User: The target is a CHY-type domain-containing protein from Lactobacillales.

Target sequence: MPNDEKINGLLVDDESRCQHYHTELDIVALKCFQCQKYYACYQCHDSLEDHKFRAYPCQLKEDKVLICGVCRHEMTIEEYQEAVACPNCHSSFNPACSKHYDIYFAK

Starting antibody Fv: VH: QVQLQESGPGLVKPSQTLSLTCSFSGFDDDISKYGLGWIRQPSGKGLEWLAHIFYQDDKVYNPSLKSRLTISKDTSKNQVSLKITSVTAADTAVYFCARSDYGTLSSDSWGQGTLVTVSS VL: DIQMTQSTSSLSASVGDRVTITCRASQSIDSYLNWYQQKPGKAVKLLIYWASKLESGVPSRFSGSGSGTDYTLTISSLQQEDFATYFCQQTYDLIFTFGQGTKLEIK

In silico complex, binder last:
């Protein structure tokens, strides 16, 4: 069965690009620890929810926390941080996303 | 309806290993949204968190006790267990099992507790 | 390690009083703060999560507030059944630390 996990956000396409981040490489959605749902970015989350995006604890190493918007492949934090592209469909990730690790992941 | 029930030996001698089991049932949503933990309370004292096990088997422990604690679960039996090695009289307490909601990390359901006494 | 201090160990009050119980963290915990009620012979009951969110089924006379390091539980009009011990708990670092408790007694 294909993975049909929903990606939430102010989306501009079906591959997780949103009004805030929509280059060709902006294809990854991230899980809010509080909501346990995937969002295209923290700004999308904060505009749709009544709380700020909750960073996901890095101590939860077995949890799937990121999803590829192209193929819906889910990843742990470590799998994502060690990858330059989706391990399933090989679509490239945006390397500039590391600037937001403090928003998305809690050490 | 959520039910958690602790069972333990009642009486344990110093230096032995204390083994506790919590049987759980009645989770009303996806069980992957919950973790299970152990808390204790010596007579007349406050609550002391011991350990927590997440659905995907990640484990966290009270740092002051970590070397003596082992938490584990058996999902086929709906049980979570705690072992405490090398017990002393300081380990005498009521031991609680609790379910914690994943995203809030709040313990929304607790067992009634089981008393364990460490005595010669 | 994060320490949680409830500076008042025991508090006397009368039915109808407004009661405030305080809890202080040794560092900012970003509202990862829960409140619990314990009565003899009863299971421990969650009252408040995320510092201010009321758990389902908890009477509206209970409320929580605070941010950063300083948090409070308020009972707006004390009832006979509210005489109990109250604990705060932080979960910010995935070390589920309780305060030492505040016993609320009948005056």
């Amino acid at each position: 069965m294909p993975n049909d996990e929903k990606i939430n956000g102010l989306l501009v396409d079906d591959e997780s690009r949103c009004q805030h981040y929509h280059t060709e490489l902006d294809i990854v959605a991230l899980k809010c620890f509080q909501c346990q749902k995937y969002y295209a970015c923290y700004q999308c989350h904060d505009s749709l929810e009544d709380h700020k995006f909750r960073a996901y604890p890095c101590q939860l190493k077995e949890d799937k926390v990121l999803i590829c918007g192209v193929c819906r492949h889910e990843m742990t934090i470590e799998e994502y941080q060690e990858a330059v592209a989706c391990p399933n469909c090989h679509s490239s990730f945006n390397p500039a996303c590391s600037k937001h690790y403090d928003i998305y992941f809690a050490k | 309806q959520v039910q958690l029930q602790e069972s333990g030996p009642g009486l344990v001698k110093p230096s032995q290993t204390l083994s506790l089991t919590c049987s759980f049932s009645g989770f009303d949503d996806d069980i992957s949204k919950y973790g299970l933990g152990w808390i204790r309370q010596p007579s007349g004292k406050g609550l002391e968190w011991l350990a927590h096990i997440f659905y995907q088997d990640d484990k966290v422990y009270n740092p002051s006790l970590k070397s003596r604690l082992t938490i584990s679960k058996d999902t086929s039996k709906n049980q979570v267990s705690l072992k405490i090695t090398s017990v002393t009289a300081a380990d005498t307490a009521v031991y609680f099992c609790a379910r914690s909601d994943y995203g809030t990390l709040s313990s929304d359901s607790w067992g009634q507790g089981t008393l364990v006494t460490v005595s010669s | 390690d994060i320490q949680m201090t409830q500076s008042t160990s025991s508090l006397s009050a009368s039915v109808g009083d407004r009661v405030t119980i305080t809890c202080r963290a040794s560092q900012s915990i970003d509202s990862y703060l829960n409140w619990y009620q314990q009565k003899p012979g009863k299971a421990v009951k969650l009252l408040i999560y995320w510092a201010s969110k009321l758990e389902s089924g908890v009477p509206s006379r209970f409320s929580g507030s605070g941010s950063g390091t300083d948090y409070t539980l308020t009972i707006s009009s004390l009832q006979q059944e509210d005489f109990a011990t109250y604990f705060c708990q932080q979960t910010y670092d995935l070390i589920f630390t309780f305060g030492q408790g505040t016993k609320l007694e009948i005056k």

Model: All structures and binding effects here are computed estimates, untested by experiment.

User: With each chain numbered sequentially, what does VH Gln56→Arg do?

Model: VH Gln56, in CDR-H2, rests against target Glu62. With arginine, predicted binding is stronger, and this variant becomes the parent sequence. Arginine keeps that contact and adds a salt bridge to target Asp63, so its positive charge probably suits this acidic loop.

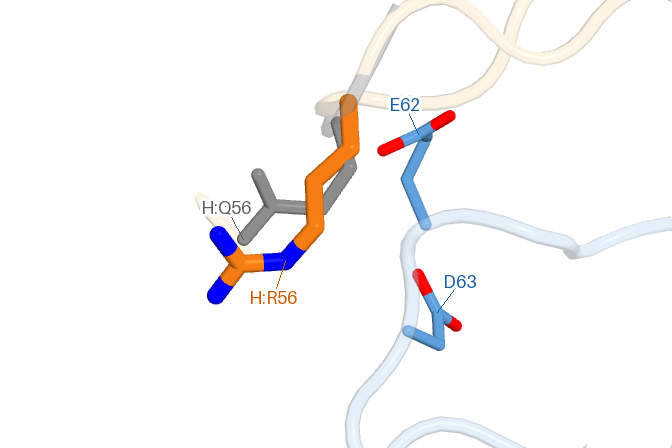
VH Gln56→Arg beside target Glu62 and Asp63, with the old side chain gray, the new one orange and target residues blue. Throughout, dashed lines are the polar contacts of just the one model drawn; a bond that most other predictions lack is treated as absent in the text.

User: What about VH Lys33→Tyr and Leu105→Tyr with VL Thr91→Ser?

Model: VH Lys33 has no stable contact, VH Leu105 meets target Phe33, and VL Thr91 makes a backbone hydrogen bond to target Arg54. The variant scores far below the parent. It has no reliable modeled placement, so contacts cannot identify the cause.

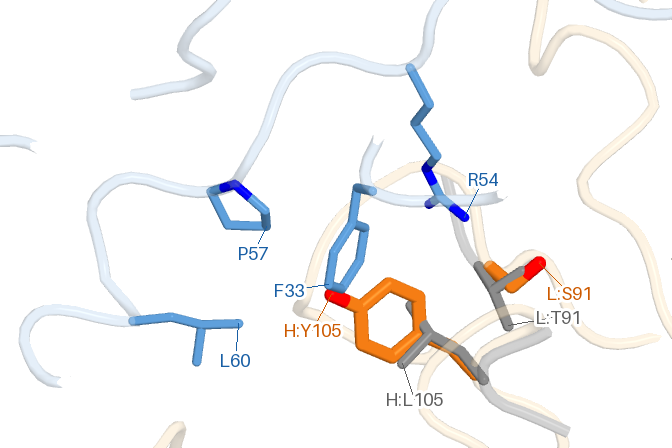
VH Leu105→Tyr and VL Thr91→Ser overlaid on the parent's pose, near target Phe33, Arg54, Pro57 and Leu60.

User: And VH Asp58→Asn?

Model: VH Asp58, in CDR-H2, lies against target Leu60 and Glu62 and hydrogen-bonds to the backbone of target Lys61 and Glu62, despite nearby negative charges. The substitution is strongly disfavored by the calculation. Asparagine keeps these contacts and adds a hydrogen bond to target Asp63, so the contacts do not explain the loss. A charged carboxylate may simply hold backbone NH groups better than a neutral amide.

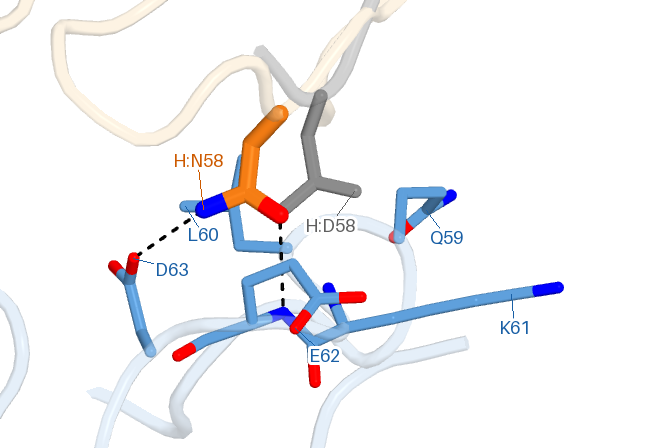
VH Asp58→Asn beside target residues Gln59 through Asp63.

User: How does VH Gly103→Leu with VL Leu94→Ile fare?

Model: VH Gly103, in CDR-H3, grazes target Phe33, Gln34 and Arg54, while VL Leu94, in CDR-L3, contacts target Pro57 and Gln59. The variant scores about level with the parent, which is retained. The new leucine reaches target Gln36 and the isoleucine adds target Phe33, apparently without net benefit.

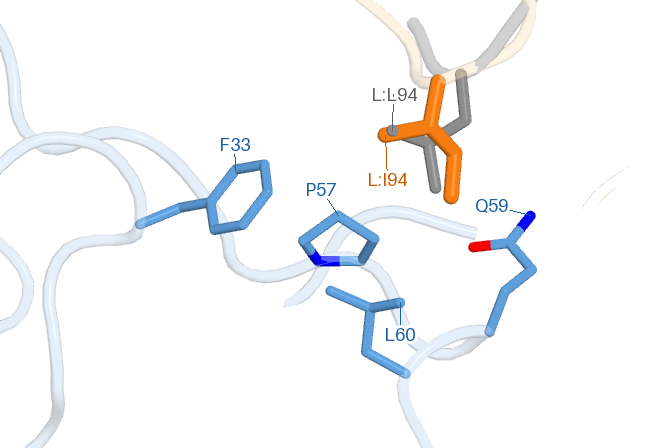
VL Leu94→Ile beside target Phe33, Pro57, Gln59 and Leu60.

User: What happens with VH Asp58→Tyr?

Model: The aspartate holds the target backbone at Lys61 and Glu62. Predicted binding is much weaker with tyrosine, and no dependable pose emerges. A bulky ring probably cannot reproduce the short carboxylate's hydrogen bonds.

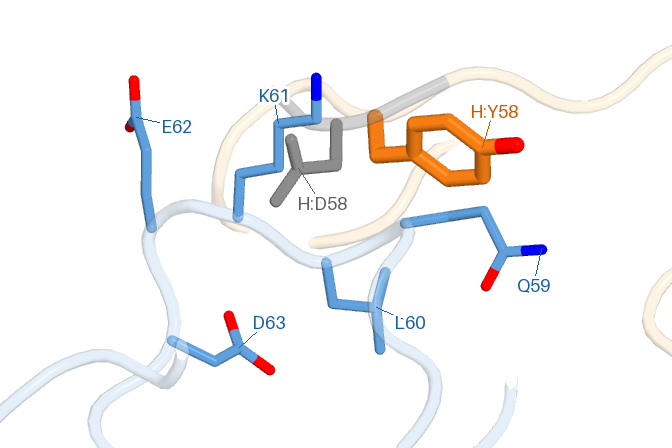
VH Asp58→Tyr beside target residues Gln59 through Asp63.

User: What about VH Val60→Ile and Gly103→Asp with VL Tyr32→Ser?

Model: VH Val60 brushes target Gln59, and VH Gly103 skims target Phe33, Gln34 and Arg54. VL Tyr32, in CDR-L1, hydrogen-bonds to target Gln34 and leans on target Arg54. This combination is far inferior by the score, and its placement is uncertain. Serine may be too short to replace the tyrosine, although the added charge in VH could also matter.

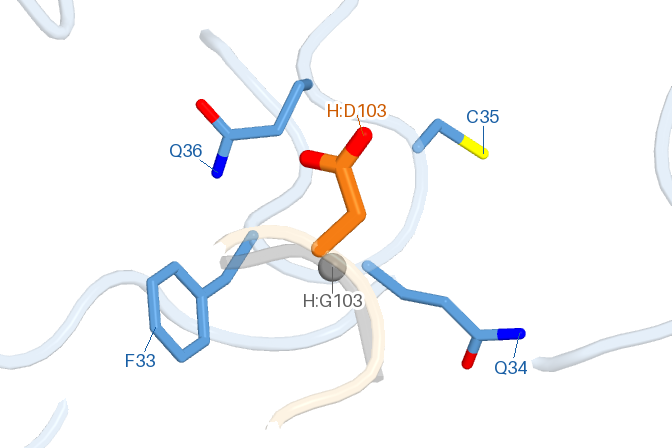
VH Gly103→Asp overlaid on the parent's pose, near target residues Phe33 through Gln36.

User: And VH Lys33→Ser with VH Asp58→Tyr?

Model: VH Lys33, in CDR-H1, makes no lasting contact, whereas VH Asp58 bonds to the target backbone. The pair scores far below the parent and yields no trustworthy pose. Tyrosine alone already causes a large drop, and serine does not rescue it.

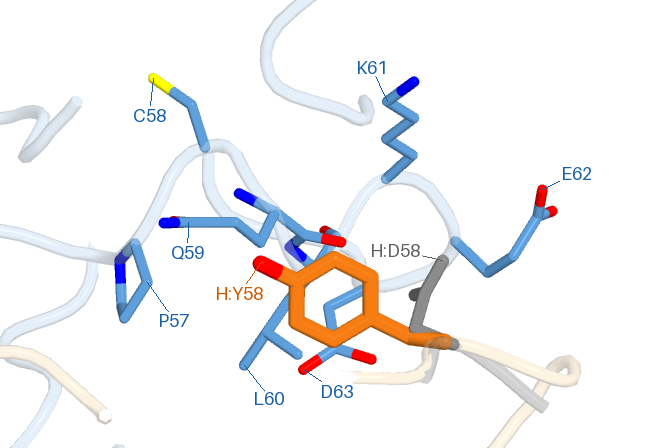
VH Asp58→Tyr overlaid on the parent's pose, near target residues Pro57 through Asp63.

User: What do VH Tyr55→Phe, Asp57→Gly and Tyr102→Arg do together?

Model: VH Tyr55 and Asp57 lack steady contacts, while VH Tyr102, in CDR-H3, sits against target Gln36 and Asp63. The variant is favored by the calculation and becomes the parent sequence.

The arginine keeps those partners, reaches target Phe33 and forms a salt bridge with target Asp63. The glycine grazes target Glu62, and the phenylalanine remains unengaged. Elsewhere, VH Asp58 gains contact with target Lys61, and VH Arg56 loses target Glu62. Adding a positive charge and removing a negative one plausibly suits the acidic loop, but no substitution can take sole credit.

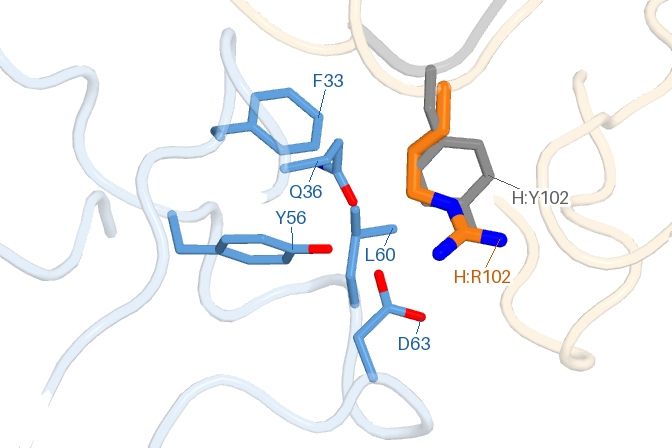
VH Tyr102→Arg beside target Phe33, Gln36, Tyr56, Leu60 and Asp63.

User: How about VH Arg56→Lys with VH Gly103→His?

Model: In this parent, VH Arg56 lies near the similarly charged target Lys31, and VH Gly103 lightly touches target Phe33, Gln34, Gln36 and Arg54. Predicted binding becomes much weaker. Lysine forms a salt bridge with target Asp63 and histidine hydrogen-bonds to target Gln36, but VH Arg102 loses target Gln36 and VH Asp58 loses its packing against target Lys61. Histidine may displace its neighbor, though its effect is not isolated.

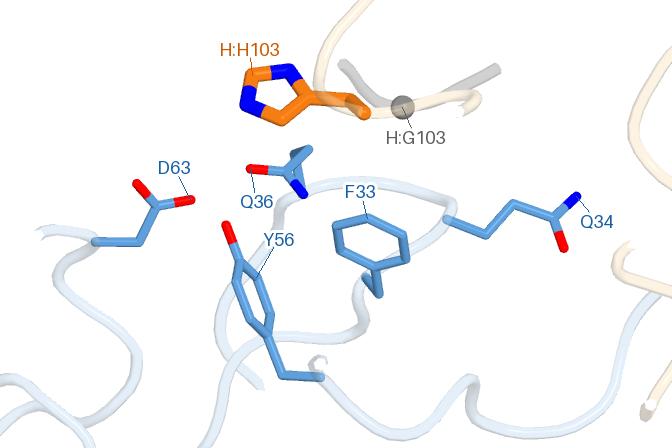
VH Gly103→His beside target Phe33, Gln34, Gln36, Tyr56 and Asp63.

User: What about VH Asp30→Ser, Arg56→Gln and Asp58→Asn?

Model: VH Asp30 has no consistent partner, VH Arg56 is near target Lys31, and VH Asp58 engages target Leu60 through Glu62. The calculation strongly disfavors the variant and cannot place it reliably. That fits the earlier single substitutions, which favor arginine over glutamine and aspartate over asparagine at these sites.

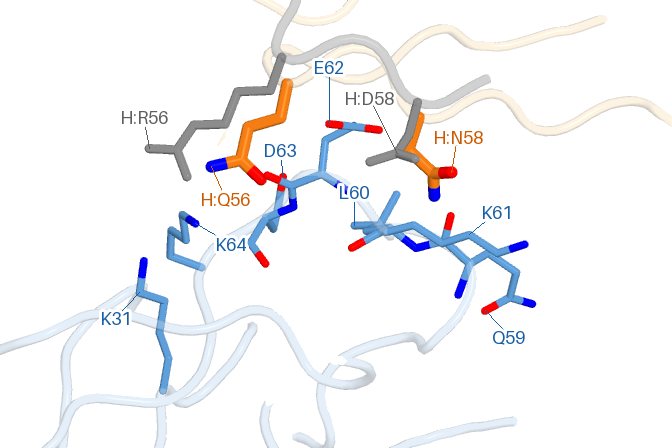
VH Asp58→Asn and Arg56→Gln overlaid on the parent's pose, near target Lys31 and Gln59 through Lys64.

User: And VH Val60→Ile with VL Tyr92→Asn?

Model: VH Val60, in CDR-H2, only brushes target Gln59, as VL Tyr92, in CDR-L3, does target Arg54. The pair scores above the parent and is carried forward.

Isoleucine remains peripheral, while asparagine makes a backbone hydrogen bond to target Arg54. VH Gly103 gains backbone hydrogen bonds with target Phe33 and Arg54, VH Arg56 regains target Glu62, and VL Leu94 loses target Leu60. The loops may settle better around target Arg54, through either substitution or both.

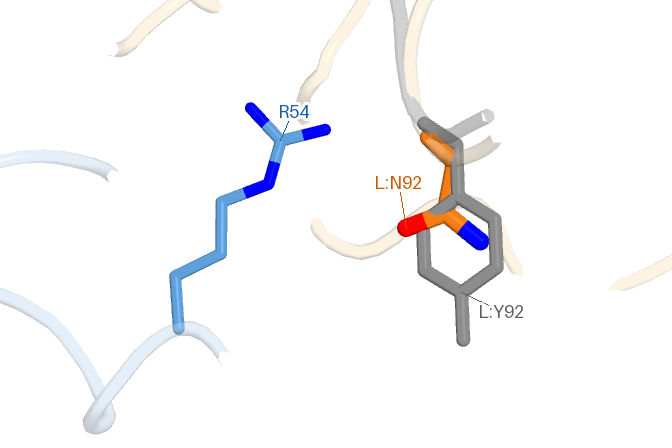
VL Tyr92→Asn beside target Arg54.

User: What does VH Asp58→Asn do in this parent sequence?

Model: The aspartate still contacts target Leu60 through Glu62 and bonds to that loop's backbone. Asparagine is far inferior by the score. It retains only target Leu60, and VH Arg56 loses target Glu62 and Asp63, including the salt bridge. This suggests that aspartate also helps position the surrounding CDR-H2.

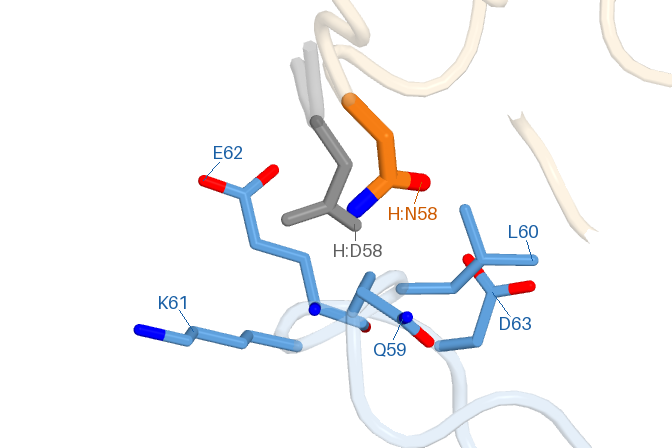
VH Asp58→Asn beside target residues Gln59 through Asp63.

User: How does VH Phe54→Tyr with VH Gly103→Arg fare?

Model: VH Phe54, in CDR-H2, rests on target Leu60, and the VH Gly103 backbone bonds to target Phe33 and Arg54. The variant scores far below the parent. Tyrosine keeps the leucine contact, but arginine trades those bonds for contact with target Gln34 and Gln36. VH Arg102 loses target Phe33 and Gln36, although VL Tyr32 gains a hydrogen bond to target Arg54. Rearrangement of CDR-H3 is a plausible cause, but the added hydroxyl may contribute.

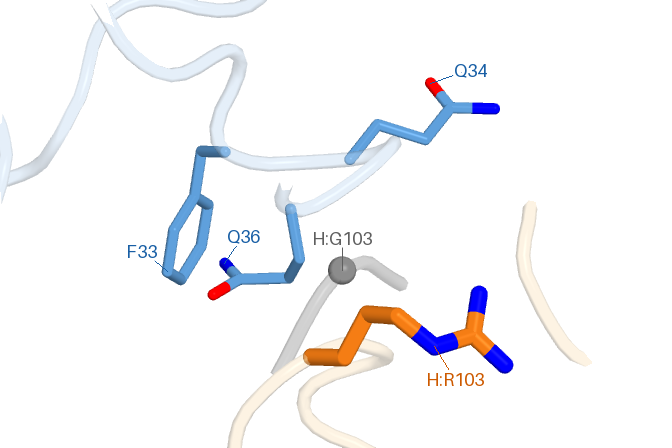
VH Gly103→Arg beside target Phe33, Gln34 and Gln36.

User: What about VH Arg102→Leu with VL Asn92→Gln?

Model: VH Arg102 contacts target Phe33 and Gln36 and pairs with target Asp63, while VL Asn92 bonds to target Arg54. Predicted binding is about unchanged, and the parent stays. Leucine preserves the packing without the salt bridge, glutamine only grazes target Arg54, and VH Gly103 loses its backbone bonds. The contacts do not explain why these losses cost so little, but the retained packing may matter more.

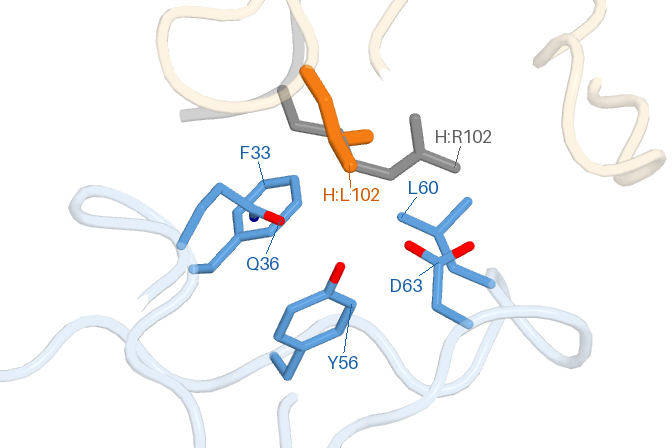
VH Arg102→Leu beside target Phe33, Gln36, Tyr56, Leu60 and Asp63.

User: And VH Arg102→Gln with VL Lys53→Asn and Leu94→Trp?

Model: VH Arg102 spans target Phe33, Gln36 and Asp63, VL Lys53 in CDR-L2 skims target Asp50, and VL Leu94 meets target Pro57 and Gln59. This set is heavily disfavored by the calculation, with no reliable pose. Tryptophan might crowd its site, but the effects cannot be separated.

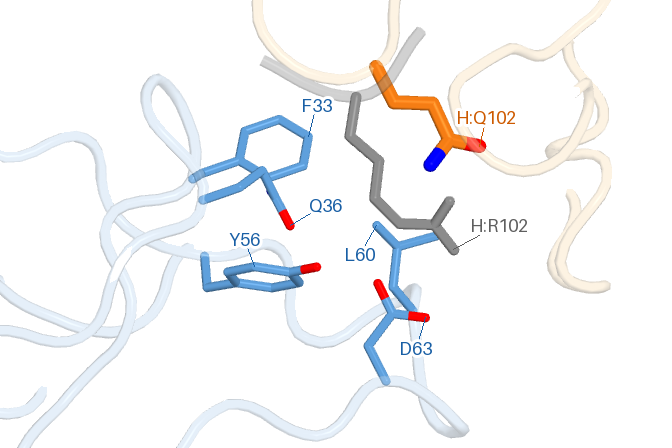
VH Arg102→Gln beside target Phe33, Gln36, Tyr56, Leu60 and Asp63.

User: What happens with VH Asp58→Gln and Gly103→Pro?

Model: VH Asp58 bonds to the backbone of target Lys61 and Glu62, and VH Gly103 to target Phe33 and Arg54. Predicted binding is far weaker, and the placement is unresolved. Glutamine removes the carboxylate, while proline restricts the backbone and lacks its NH, so either could be responsible.

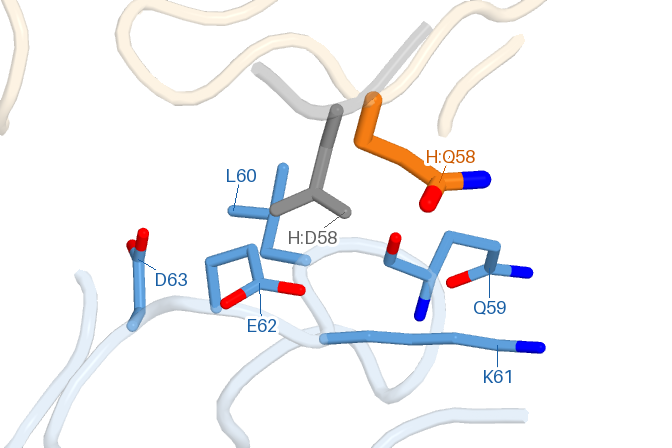
VH Asp58→Gln beside target residues Gln59 through Asp63.

User: Which design is best overall?

Model: It carries VH Tyr55→Phe, Gln56→Arg, Asp57→Gly, Val60→Ile and Tyr102→Arg, plus VL Tyr92→Asn. It scores far above the start, with moderate confidence in the predicted interface.

Its sequence: VH: QVQLQESGPGLVKPSQTLSLTCSFSGFDDDISKYGLGWIRQPSGKGLEWLAHIFFRGDKIYNPSLKSRLTISKDTSKNQVSLKITSVTAADTAVYFCARSDRGTLSSDSWGQGTLVTVSS VL: DIQMTQSTSSLSASVGDRVTITCRASQSIDSYLNWYQQKPGKAVKLLIYWASKLESGVPSRFSGSGSGTDYTLTISSLQQEDFATYFCQQTNDLIFTFGQGTKLEIK

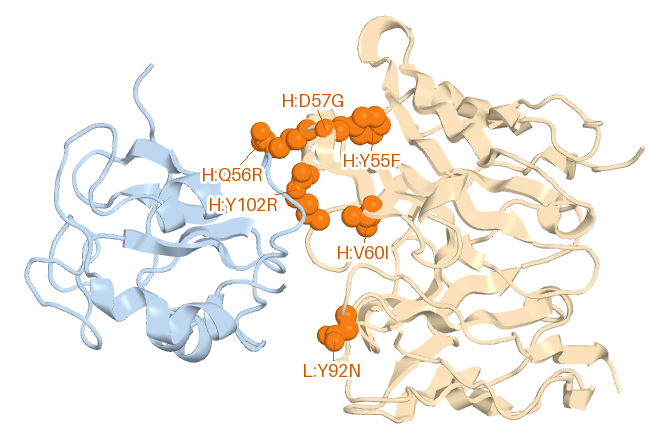
The whole final complex, with the target pale blue, the binder pale orange and side chains that differ from the start as orange spheres.

User: What does this target want from a binder?

Model: The predictions most clearly favor aspartate at VH 58, against the backbone of target Lys61 and Glu62, with arginine at VH 56 reaching target Asp63. VH 102 appears to suit a side chain that covers target Phe33 and Gln36, whether arginine or leucine. Glycine at VH 103 and VL Thr91 and Asn92 supply backbone bonds to target Arg54.

Hydrophobic and aromatic side chains complete the modeled interface: VH Phe54 on target Leu60, VH Leu105 on target Phe33, VL Leu94 on target Pro57, and VL Tyr32 and Trp50 around target Gln34.

Above all, the predictions argue against replacing VH Asp58, even though it sits among like charges. Histidine, arginine, aspartate and proline at VH 103 also warrant caution, although each appears only alongside other substitutions.